Nanobody variants against a TilS substrate-binding domain-containing protein

The target was a TilS substrate-binding domain-containing protein from Pseudomonadota.

Target sequence: LNWHRPWLAMPGAALREWLQLEGQSWVEDPSNTDERFTRNRIRARVLPALAQALPAFRETFARSAAHAAQAQEVLIEVATQDLLQVGVPPRIQALQLLSRARQALVLRHWLRQHHATTPSTAQLTELLDQVAACTTRGHRLDLKAGQGHVVREGLQLGWHAD

Starting nanobody, numbered sequentially along the chain: QVQLQESGGGLVQAGGSLRVSCAASGRTSSIKIVAWFRQAPGKEREFLAAMDNLGLTGYGDSVRGRFTISRDYAKNSVDLQLDGLRPEDTAVYYCAAARRYGNFLKAESYDYWGQGTQVTVSS

A model of the two together, with the target as the first chain:
Amino acid sequence: LNWHRPWLAMPGAALREWLQLEGQSWVEDPSNTDERFTRNRIRARVLPALAQALPAFRETFARSAAHAAQAQEVLIEVATQDLLQVGVPPRIQALQLLSRARQALVLRHWLRQHHATTPSTAQLTELLDQVAACTTRGHRLDLKAGQGHVVREGLQLGWHAD
Amino acid sequence: QVQLQESGGGLVQAGGSLRVSCAASGRTSSIKIVAWFRQAPGKEREFLAAMDNLGLTGYGDSVRGRFTISRDYAKNSVDLQLDGLRPEDTAVYYCAAARRYGNFLKAESYDYWGQGTQVTVSS
């Protein structure tokens, strides 16, 4: 289906040229740091060219963006509900009852919403492995995550900013 | 469009119990989370407990095991049972409601607030 692979129909050289032009224009306007002005430049320069190169792009992009927004609402709902259930700070045994995917989601949500930080994929993967390894009170956990460290504090996780 | 009204506060001896209730009226179908907070004089508002629209509950560490949040379907209220009360639990207790899922610990996430009910625990 063409709608699931819209970027495969666009020549790579044309996309690179547009990205270079937009990047150059953004740098050459150093007084404009307002995200609204940046959004206006993208709308004025990039979107018309994409619409001309891909006649159905506007409708395909709008539908894909709407589905992504809807999915994100569900992910936030699940993460909120899981965080209510595991506690803040998260209890280790309660986390272990969740699937690995839900553990990842709830831990990102906890760190982002409560500590204003986001772990890298590698940091999150290590955190999930260490949570899985916490089967006794003696297992220690102290991992870099974003702008601080996630630690074990008894039966639950804790956070220490850098 | 949502009004919250707390009740059930009062004076109680240390070790005693109270039940505070939060009745909601208006367009309550939009509410995703109901929470209880408290504020002692000179301190910031502290998260106590929350319940979502599916009945899942969560607690702050300071009150876990002593306080219980529950729904009273007959009164259409979200109640907080306060057990093992200590003088340090003396505060104004607030009900809050949010229309969106998100950071349920932050008071800024809540769209509607009650006026509060005073709980005083004597030694």
């Amino acid at each position: 289906l063409n709608w699931h692979r819209p970027w495969l129909a666009m020549p790579g050289a044309a996309l690179r040229e547009w990205l270079q032009l937009e990047g150059q224009s953004w740098v050459e306007d150093p007084s404009n740091t307002d995200e609204r002005f940046t959004r206006n430049r993208i709308r004025a320069r990039v979107l018309p060219a994409l619409a001309q190169a891909l006649p159905a792009f506007r409708e395909t992009f709008a539908r894909s963006a709407a589905h992504a927004a809807q999915a994100q609402e569900v992910l936030i709902e699940v993460a909120t509900q899981d965080l209510l259930q595991v506690g803040v700070p998260p209890r280790i045994q309660a986390l272990q009852l969740l699937s690995r995917a839900r553990q990842a989601l709830v831990l990102r949500h906890w760190l982002r919403q409560h500590h204003a930080t986001t772990p890298s994929t590698a940091q999150l993967t290590e955190l999930l492995d260490q949570v899985a390894a916490c089967t006794t009170r003696g297992h220690r956990l102290d991992l870099k995550a974003g702008q601080g460290h996630v630690v074990r504090e008894g039966l639950q996780l804790g956070w220490h900013a850098d | 469009q949502v009004q919250l009204q707390e009740s059930g506060g009062g004076l109680v001896q240390a070790g005693g119990s109270l039940r505070v209730s939060c009745a909601a009226s208006g367009r309550t179908s939009s509410i995703k989370i109901v929470a209880w907070f408290r504020q002692a004089p000179g301190k910031e508002r502290e998260f106590l407990a929350a319940m979502d629209n599916l009945g899942l509950t969560g607690y702050g560490d300071s009150v876990r095991g002593r306080f219980t949040i529950s729904r009273d379907y007959a009164k259409n209220s979200v109640d907080l049972q306060l057990d093992g009360l200590r003088p340090e639990d003396t505060a104004v207790y607030y009900c809050a409601a949010a229309r969106r899922y998100g950071n349920f610990l932050k008071a800024e996430s809540y769209d509607y607030w009650g006026q509060g009910t005073q709980v005083t625990v004597s030694s």

All the complexes described here were modelled, and every binding outcome is a prediction from those models, not a measurement.

1. The first variant combined A50V and L56I, both in CDR2, and was a poorer predicted binder than the starting design, our initial template. Binder Ala50 had only grazed target Leu84, while binder Leu56 had rested against target Gln81. Both new side chains branch close to the backbone and may have crowded this helix, but the variant could not be placed reliably, so that is an inference.

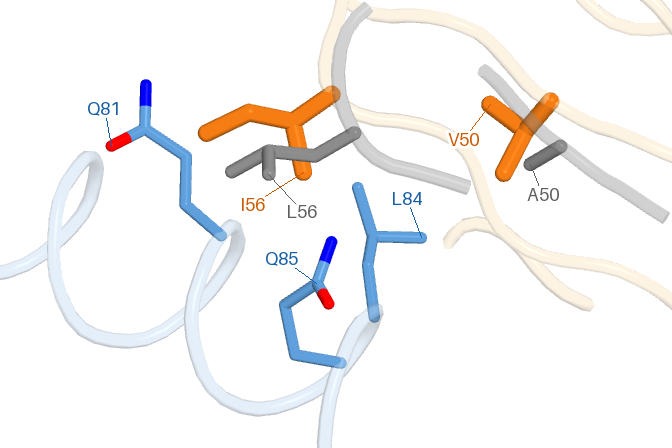
Replacements L56I and A50V near target Gln81, Leu84 and Gln85, with old side chains gray, new ones orange and target residues blue. Dashes in these pictures mark polar contacts in a single prediction; the text counts only contacts that most of the models share.

2. With D52W in CDR2 and G102S in CDR3, predicted affinity decreased sharply. The template had hydrogen bonds from Asp52 to target Gln81 and from the Gly102 backbone to target Thr80. No dependable binding mode emerged for the variant. Tryptophan may have been too bulky for the aspartate's place, though serine's part could not be separated out.

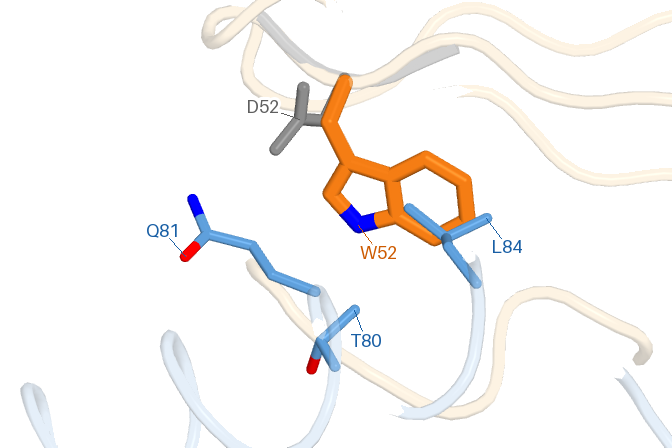
D52W near target Thr80, Gln81 and Leu84, with the variant laid onto the template's pose.

3. Next came I33L in CDR1 and F104T in CDR3, which were predicted to weaken binding greatly. Binder Ile33 had made only marginal contact with target Thr80, but Phe104 had covered the target's Thr80, Leu83, Leu84 and Val88. The new arrangement was uncertain. A small, polar threonine would plausibly leave much of that hydrophobic patch bare.

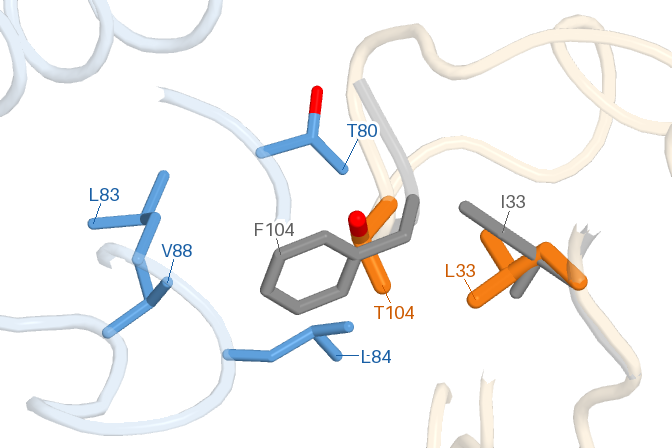
F104T and I33L by target Thr80, Leu83, Leu84 and Val88, superimposed on the template's pose.

4. The pair G58A in CDR2 and F104L gave a much poorer predicted binder. Binder Gly58 had just brushed target Leu84. Leucine kept position 104 hydrophobic but lacked the ring's broad, flat surface, which hinted that shape mattered too. With two replacements and no trustworthy pose, it remained a hint.

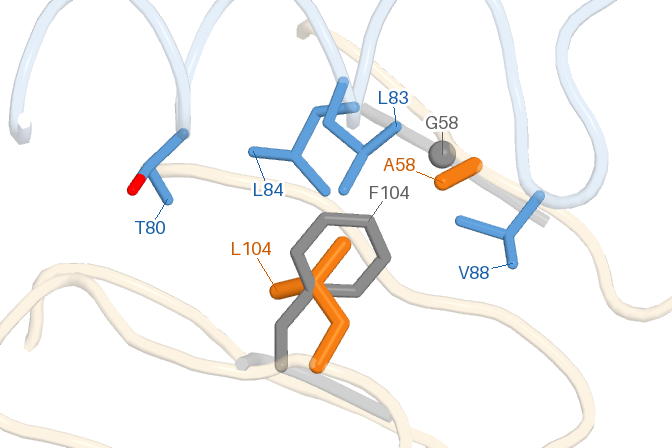
F104L and G58A beside target Thr80, Leu83, Leu84 and Val88.

5. Replacing two glycines, through G58L and G102R, lowered predicted affinity steeply. These binder positions had offered a light touch on target Leu84 and a backbone hydrogen bond to target Thr80, respectively. The modelling did not settle on a complex, so we could not tell whether leucine, arginine or their combination was responsible.

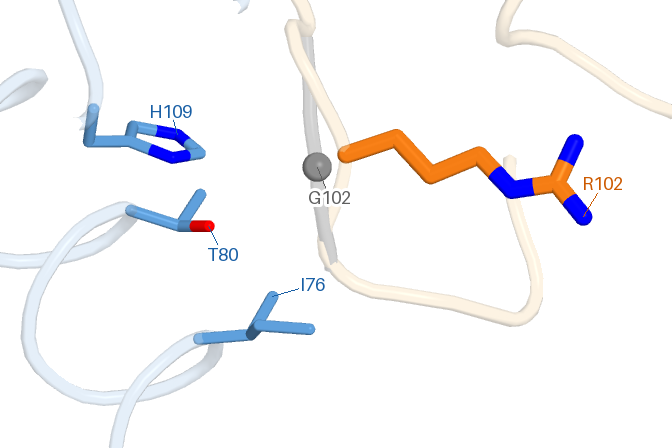
G102R near target Ile76, Thr80 and His109, overlaid on the template's pose.

6. D52G together with G102L was predicted to strengthen binding, and this variant became the template. The replaced residues gave up their hydrogen bonds: Gly52 now only skimmed target Gln81 and Leu84, and Leu102 skimmed target Gln113. The gains lay nearby, where binder Asn53 formed hydrogen bonds to target Glu77 and Gln81, and binder Leu54 settled against Glu77. Removing the aspartate may have let CDR2 fit closer to this acidic stretch of helix, although neither replacement was tested alone. The improvement came despite binder Asp61 losing its hydrogen bond to target Gln156, and binder Asn103 its contacts with Gln113.

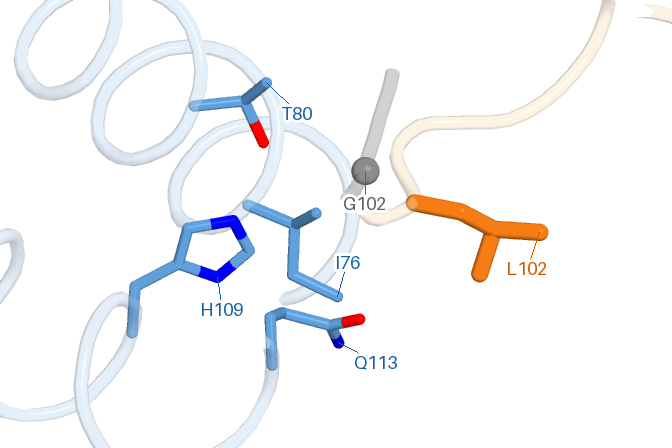
G102L alongside target Ile76, Thr80, His109 and Gln113.

7. When L56A and G58F were added in CDR2, predicted affinity increased greatly, and this variant took over as the template. Leu56 had leaned on target Gln81, whereas the smaller Ala56 nestled against both Gln81 and Leu84 and hydrogen-bonded to Gln81 through its backbone. Phe58 turned glycine's faint contact into packing across target Leu84, Gly87 and Val88. Alanine probably allowed a close approach while the ring covered hydrophobic surface where the helix runs into a loop. A like-charge encounter between binder Arg64 and target Arg91 also disappeared, as did the hydrogen bond from binder Tyr101 to Gln81.

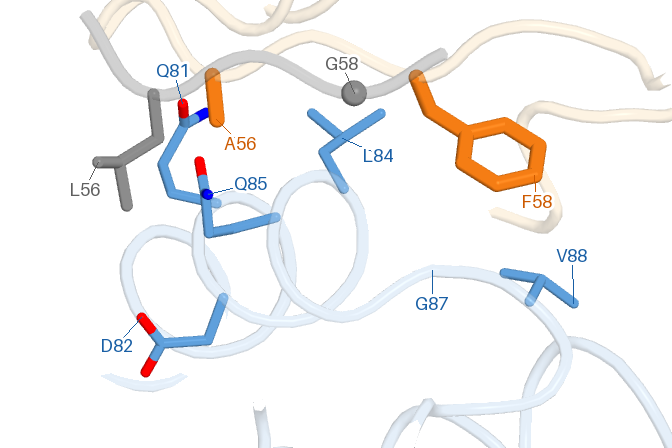
L56A and G58F with target Gln81, Leu84, Gln85, Gly87 and Val88.

8. A variant carrying A56N and, in CDR3, Y101N was a far poorer predicted binder. In the template, Ala56 sat snugly on the helix, while Tyr101 lay along target Ile76, Glu77 and Thr80 and hydrogen-bonded to Glu77. No reliable pose was found. Asparagine may have been too large or polar at the first position and too short at the second.

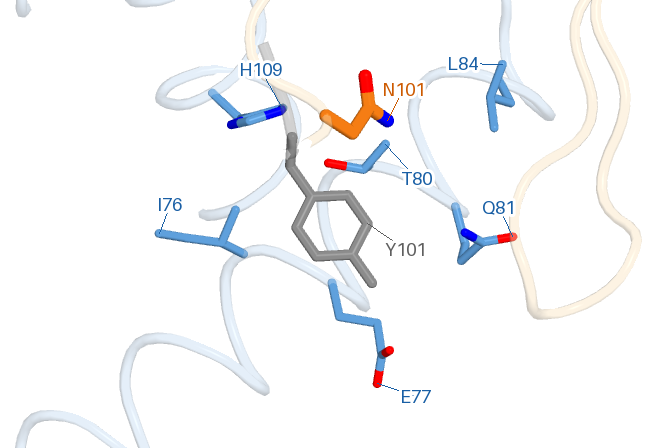
Y101N near target Ile76, Glu77 and Thr80, with the variant placed in the template's pose.

9. Two CDR3 replacements, L102R and F104L, were predicted to weaken binding substantially. Arg102 grazed target Gln113 just as leucine had. Leu104, however, kept only Leu84 from the ring's patch of target Leu83, Leu84 and Val88. Binder Leu105 also lost Val88, Leu54 came away from target Glu77, and Tyr101 lost its hydrogen bond there. New contacts, a salt bridge from binder Lys32 to Glu77 and packing of Tyr101 against target His109, did not compensate. Thinner hydrophobic coverage seemed the likeliest explanation.

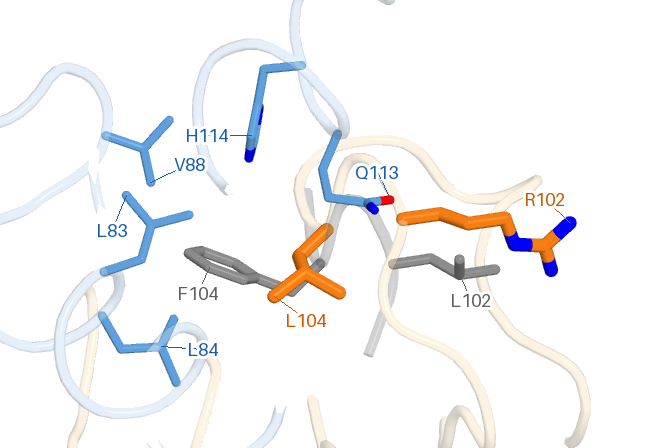
F104L and L102R near target Leu83, Leu84, Val88, Gln113 and His114.

10. Predicted affinity fell a long way with N53H and A56T in CDR2. Binder Asn53 had linked target Glu77 and Gln81 through hydrogen bonds, a geometry that histidine's ring might not reproduce. Threonine added a branch where alanine had fitted closely. Either could have disturbed the loop, but the variant's placement was too uncertain to say.

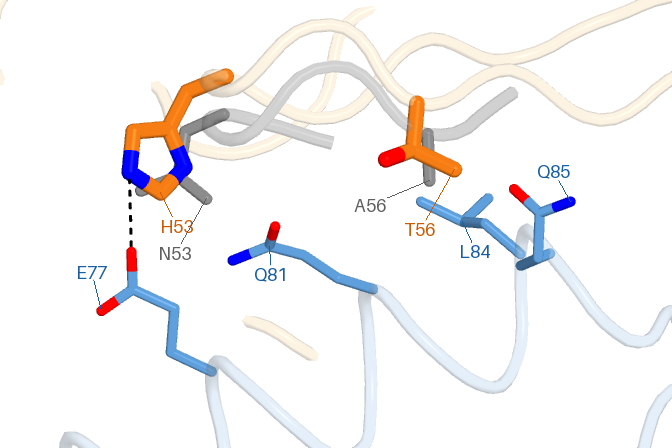
A56T and N53H by target Glu77, Gln81, Leu84 and Gln85.

11. Y101R and F104M together made a much poorer predicted binder, with no well-defined complex. Arginine could in principle pair with target Glu77, and methionine could contact target Leu83, Leu84 and Val88. Both are flexible chains, though, and probably could not supply the firm packing surfaces of the rings they replaced.

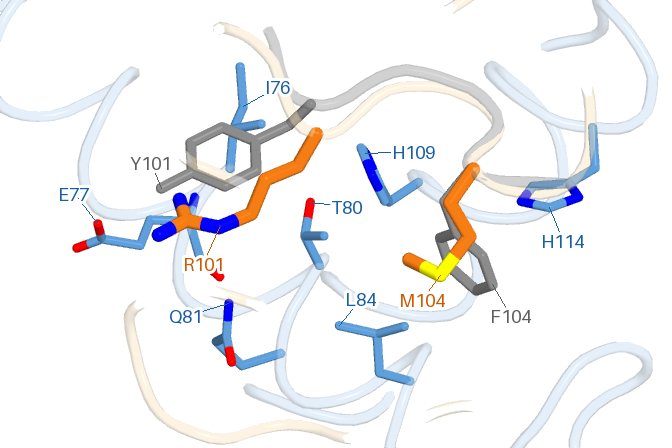
Y101R and F104M near target Glu77, Thr80, Leu84 and His114, overlaid on the template's pose.

12. Combining Y101N with N103Y in CDR3 was predicted to weaken binding severely. Binder Asn103 had rested against target His114 and hydrogen-bonded to it. The variant's pose was unresolved, so its new contacts were unknown. Supplying a tyrosine two positions along evidently did not make up for removing the one that lay over target Ile76, Glu77 and Thr80.

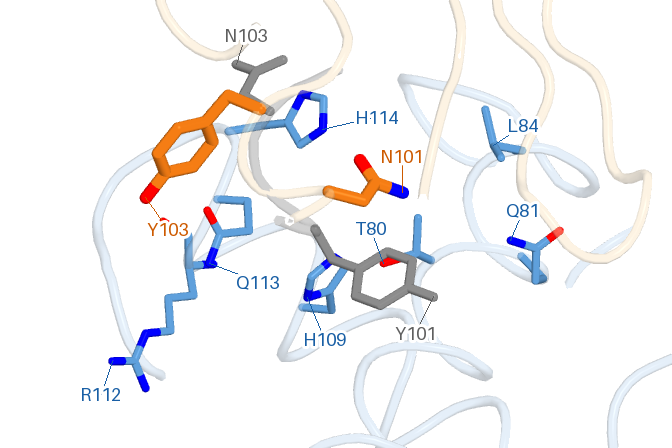
Y101N and N103Y near target Thr80, His109, Gln113 and His114, superimposed on the template's pose.

13. With F58K and F104Q, the decrease in predicted affinity was large. The two binder phenylalanines had shared target Leu84 and Val88, reaching from CDR2 and CDR3. Charged lysine and polar glutamine are costly to bury against such a surface, which may explain why no convincing binding mode was found.

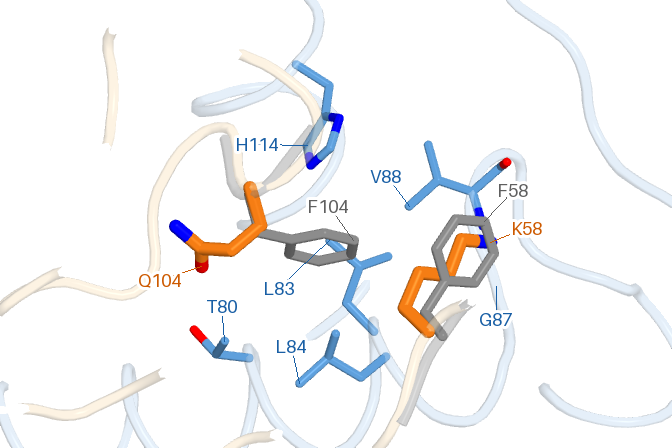
F104Q and F58K around target Leu83, Leu84, Gly87 and Val88, shown in the template's pose.

14. The variant with A56G and F104L was a markedly poorer predicted binder and could not be positioned with confidence. Glycine removed the methyl group from a residue that had fitted against target Gln81 and Leu84, and may have loosened CDR2. Leucine at binder position 104 had now accompanied a large loss with three different partners, strengthening the suspicion that the ring mattered.

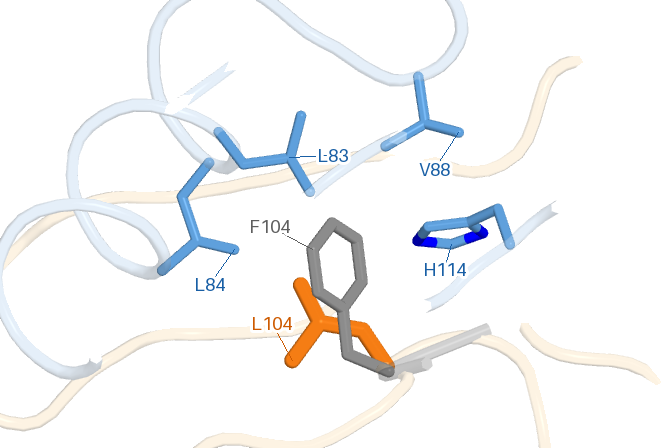
F104L facing target Leu83, Leu84, Val88 and His114.

15. L102G and S109G, both in CDR3, were predicted to weaken binding considerably. The binder adopted a different pose, in which Gly102 used its backbone to hydrogen-bond with target Gln85 and with the backbone of target Leu97. Previously, Leu102 had only brushed target Gln113, and binder position 109 had no stable target contact in either design. Those contacts did not explain the shift, but two added glycines may have made the loop too flexible.

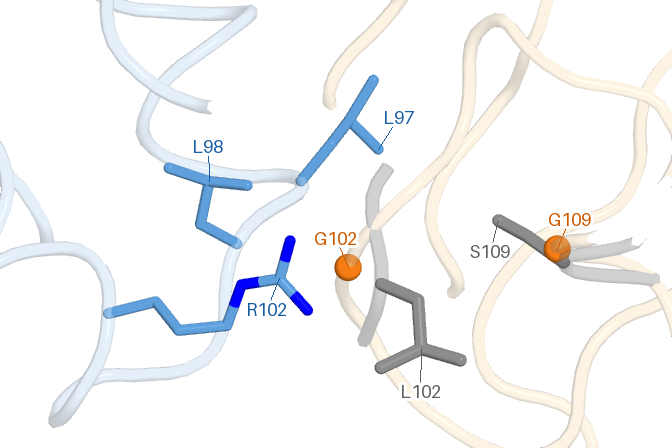
L102G and S109G with target Leu97, Leu98 and Arg102, the template being laid onto the variant's pose.

16. Predicted affinity decreased strongly after T57G in CDR2 and N103E. Glu103 still lay against target His114 but lacked asparagine's hydrogen bond. Binder Thr57 had lightly touched target Leu84 and Gln85, and glycine kept only the touch on Leu84. Binder Asn53 also lost its hydrogen bonds to target Glu77 and Gln81, perhaps because the glycine relaxed CDR2.

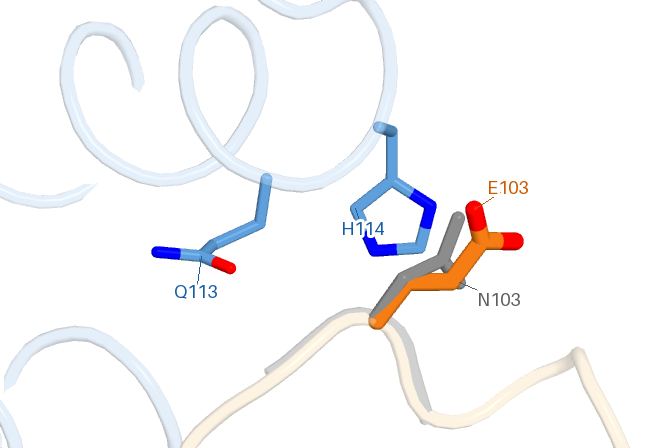
N103E next to target Gln113 and His114.

17. The CDR2 pair T57L and F58H yielded a poorer predicted binder. Leu57 stayed at the fringe of target Leu84 and Gln85, much like threonine. His58 preserved packing with target Leu84 and Gly87 but no longer reached Val88, and the salt bridge from binder Lys32 to target Glu73 was lost. The smaller, more polar ring appeared to be only a partial substitute for phenylalanine.

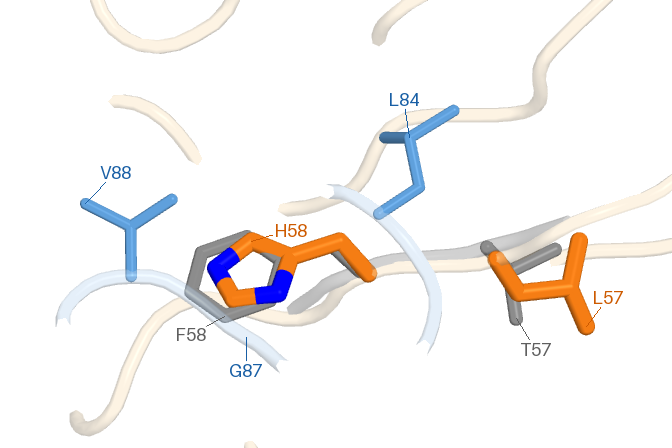
F58H and T57L beside target Leu84, Gly87 and Val88.

18. N53D and Y101F were predicted to weaken binding greatly. Both looked conservative, yet both altered partners of target Glu77. Aspartate put a negative charge in place of Asn53's hydrogen-bond donor, and phenylalanine lacked Tyr101's hydroxyl. Charge repulsion and lost hydrogen bonds were plausible causes, though no reliable pose was available to support them.

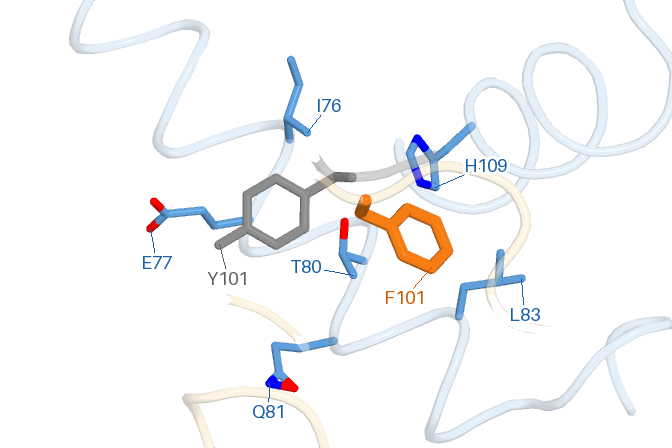
Y101F near target Ile76, Glu77, Thr80 and Gln81.

The best design overall was variant 7, carrying D52G, L56A, G58F and G102L. It had a confidently modelled interface and was a far better predicted binder than the starting nanobody.

Final sequence: QVQLQESGGGLVQAGGSLRVSCAASGRTSSIKIVAWFRQAPGKEREFLAAMGNLGATFYGDSVRGRFTISRDYAKNSVDLQLDGLRPEDTAVYYCAAARRYLNFLKAESYDYWGQGTQVTVSS

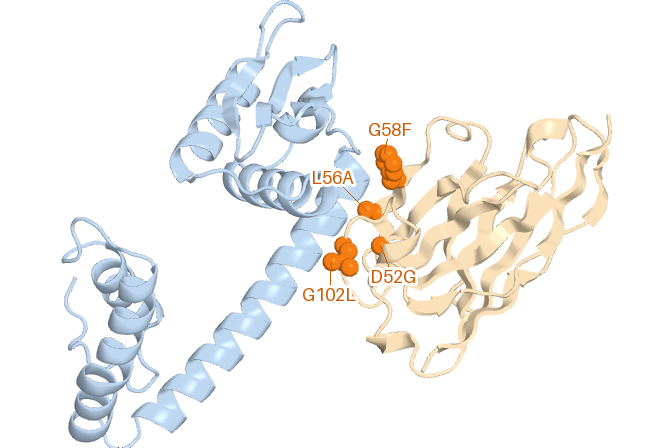
The whole final complex, with the target pale blue, the binder pale orange and side chains that differ from the start as orange spheres.

So what did this target want? Because replacements always came in pairs, the preferences at single positions are inferred. The predictions favored broad hydrophobic coverage of target Leu83, Leu84, Gly87 and Val88, supplied by binder Phe58 and Phe104, with Leu105 bridging target Val88 and His114. They also favored a compact alanine at binder position 56, close against target Gln81 and Leu84, and the pairing of Gly52 with Leu102, which made little direct contact.

Along the polar part of the helix, the favored binder residues were Asn53 donating to target Glu77 and bonding with Gln81, Leu54 resting against both, and Tyr101 offering a ring and a hydroxyl. Binder Lys32 paired with target Glu73, and binder Asn103 hydrogen-bonded to target His114. The predictions argued against giving up the rings at binder positions 58, 101 and 104, enlarging Ala56 or removing its methyl group, placing negative charge beside target Glu77, and introducing glycine at binder positions 57, 102 or 109 of the final design.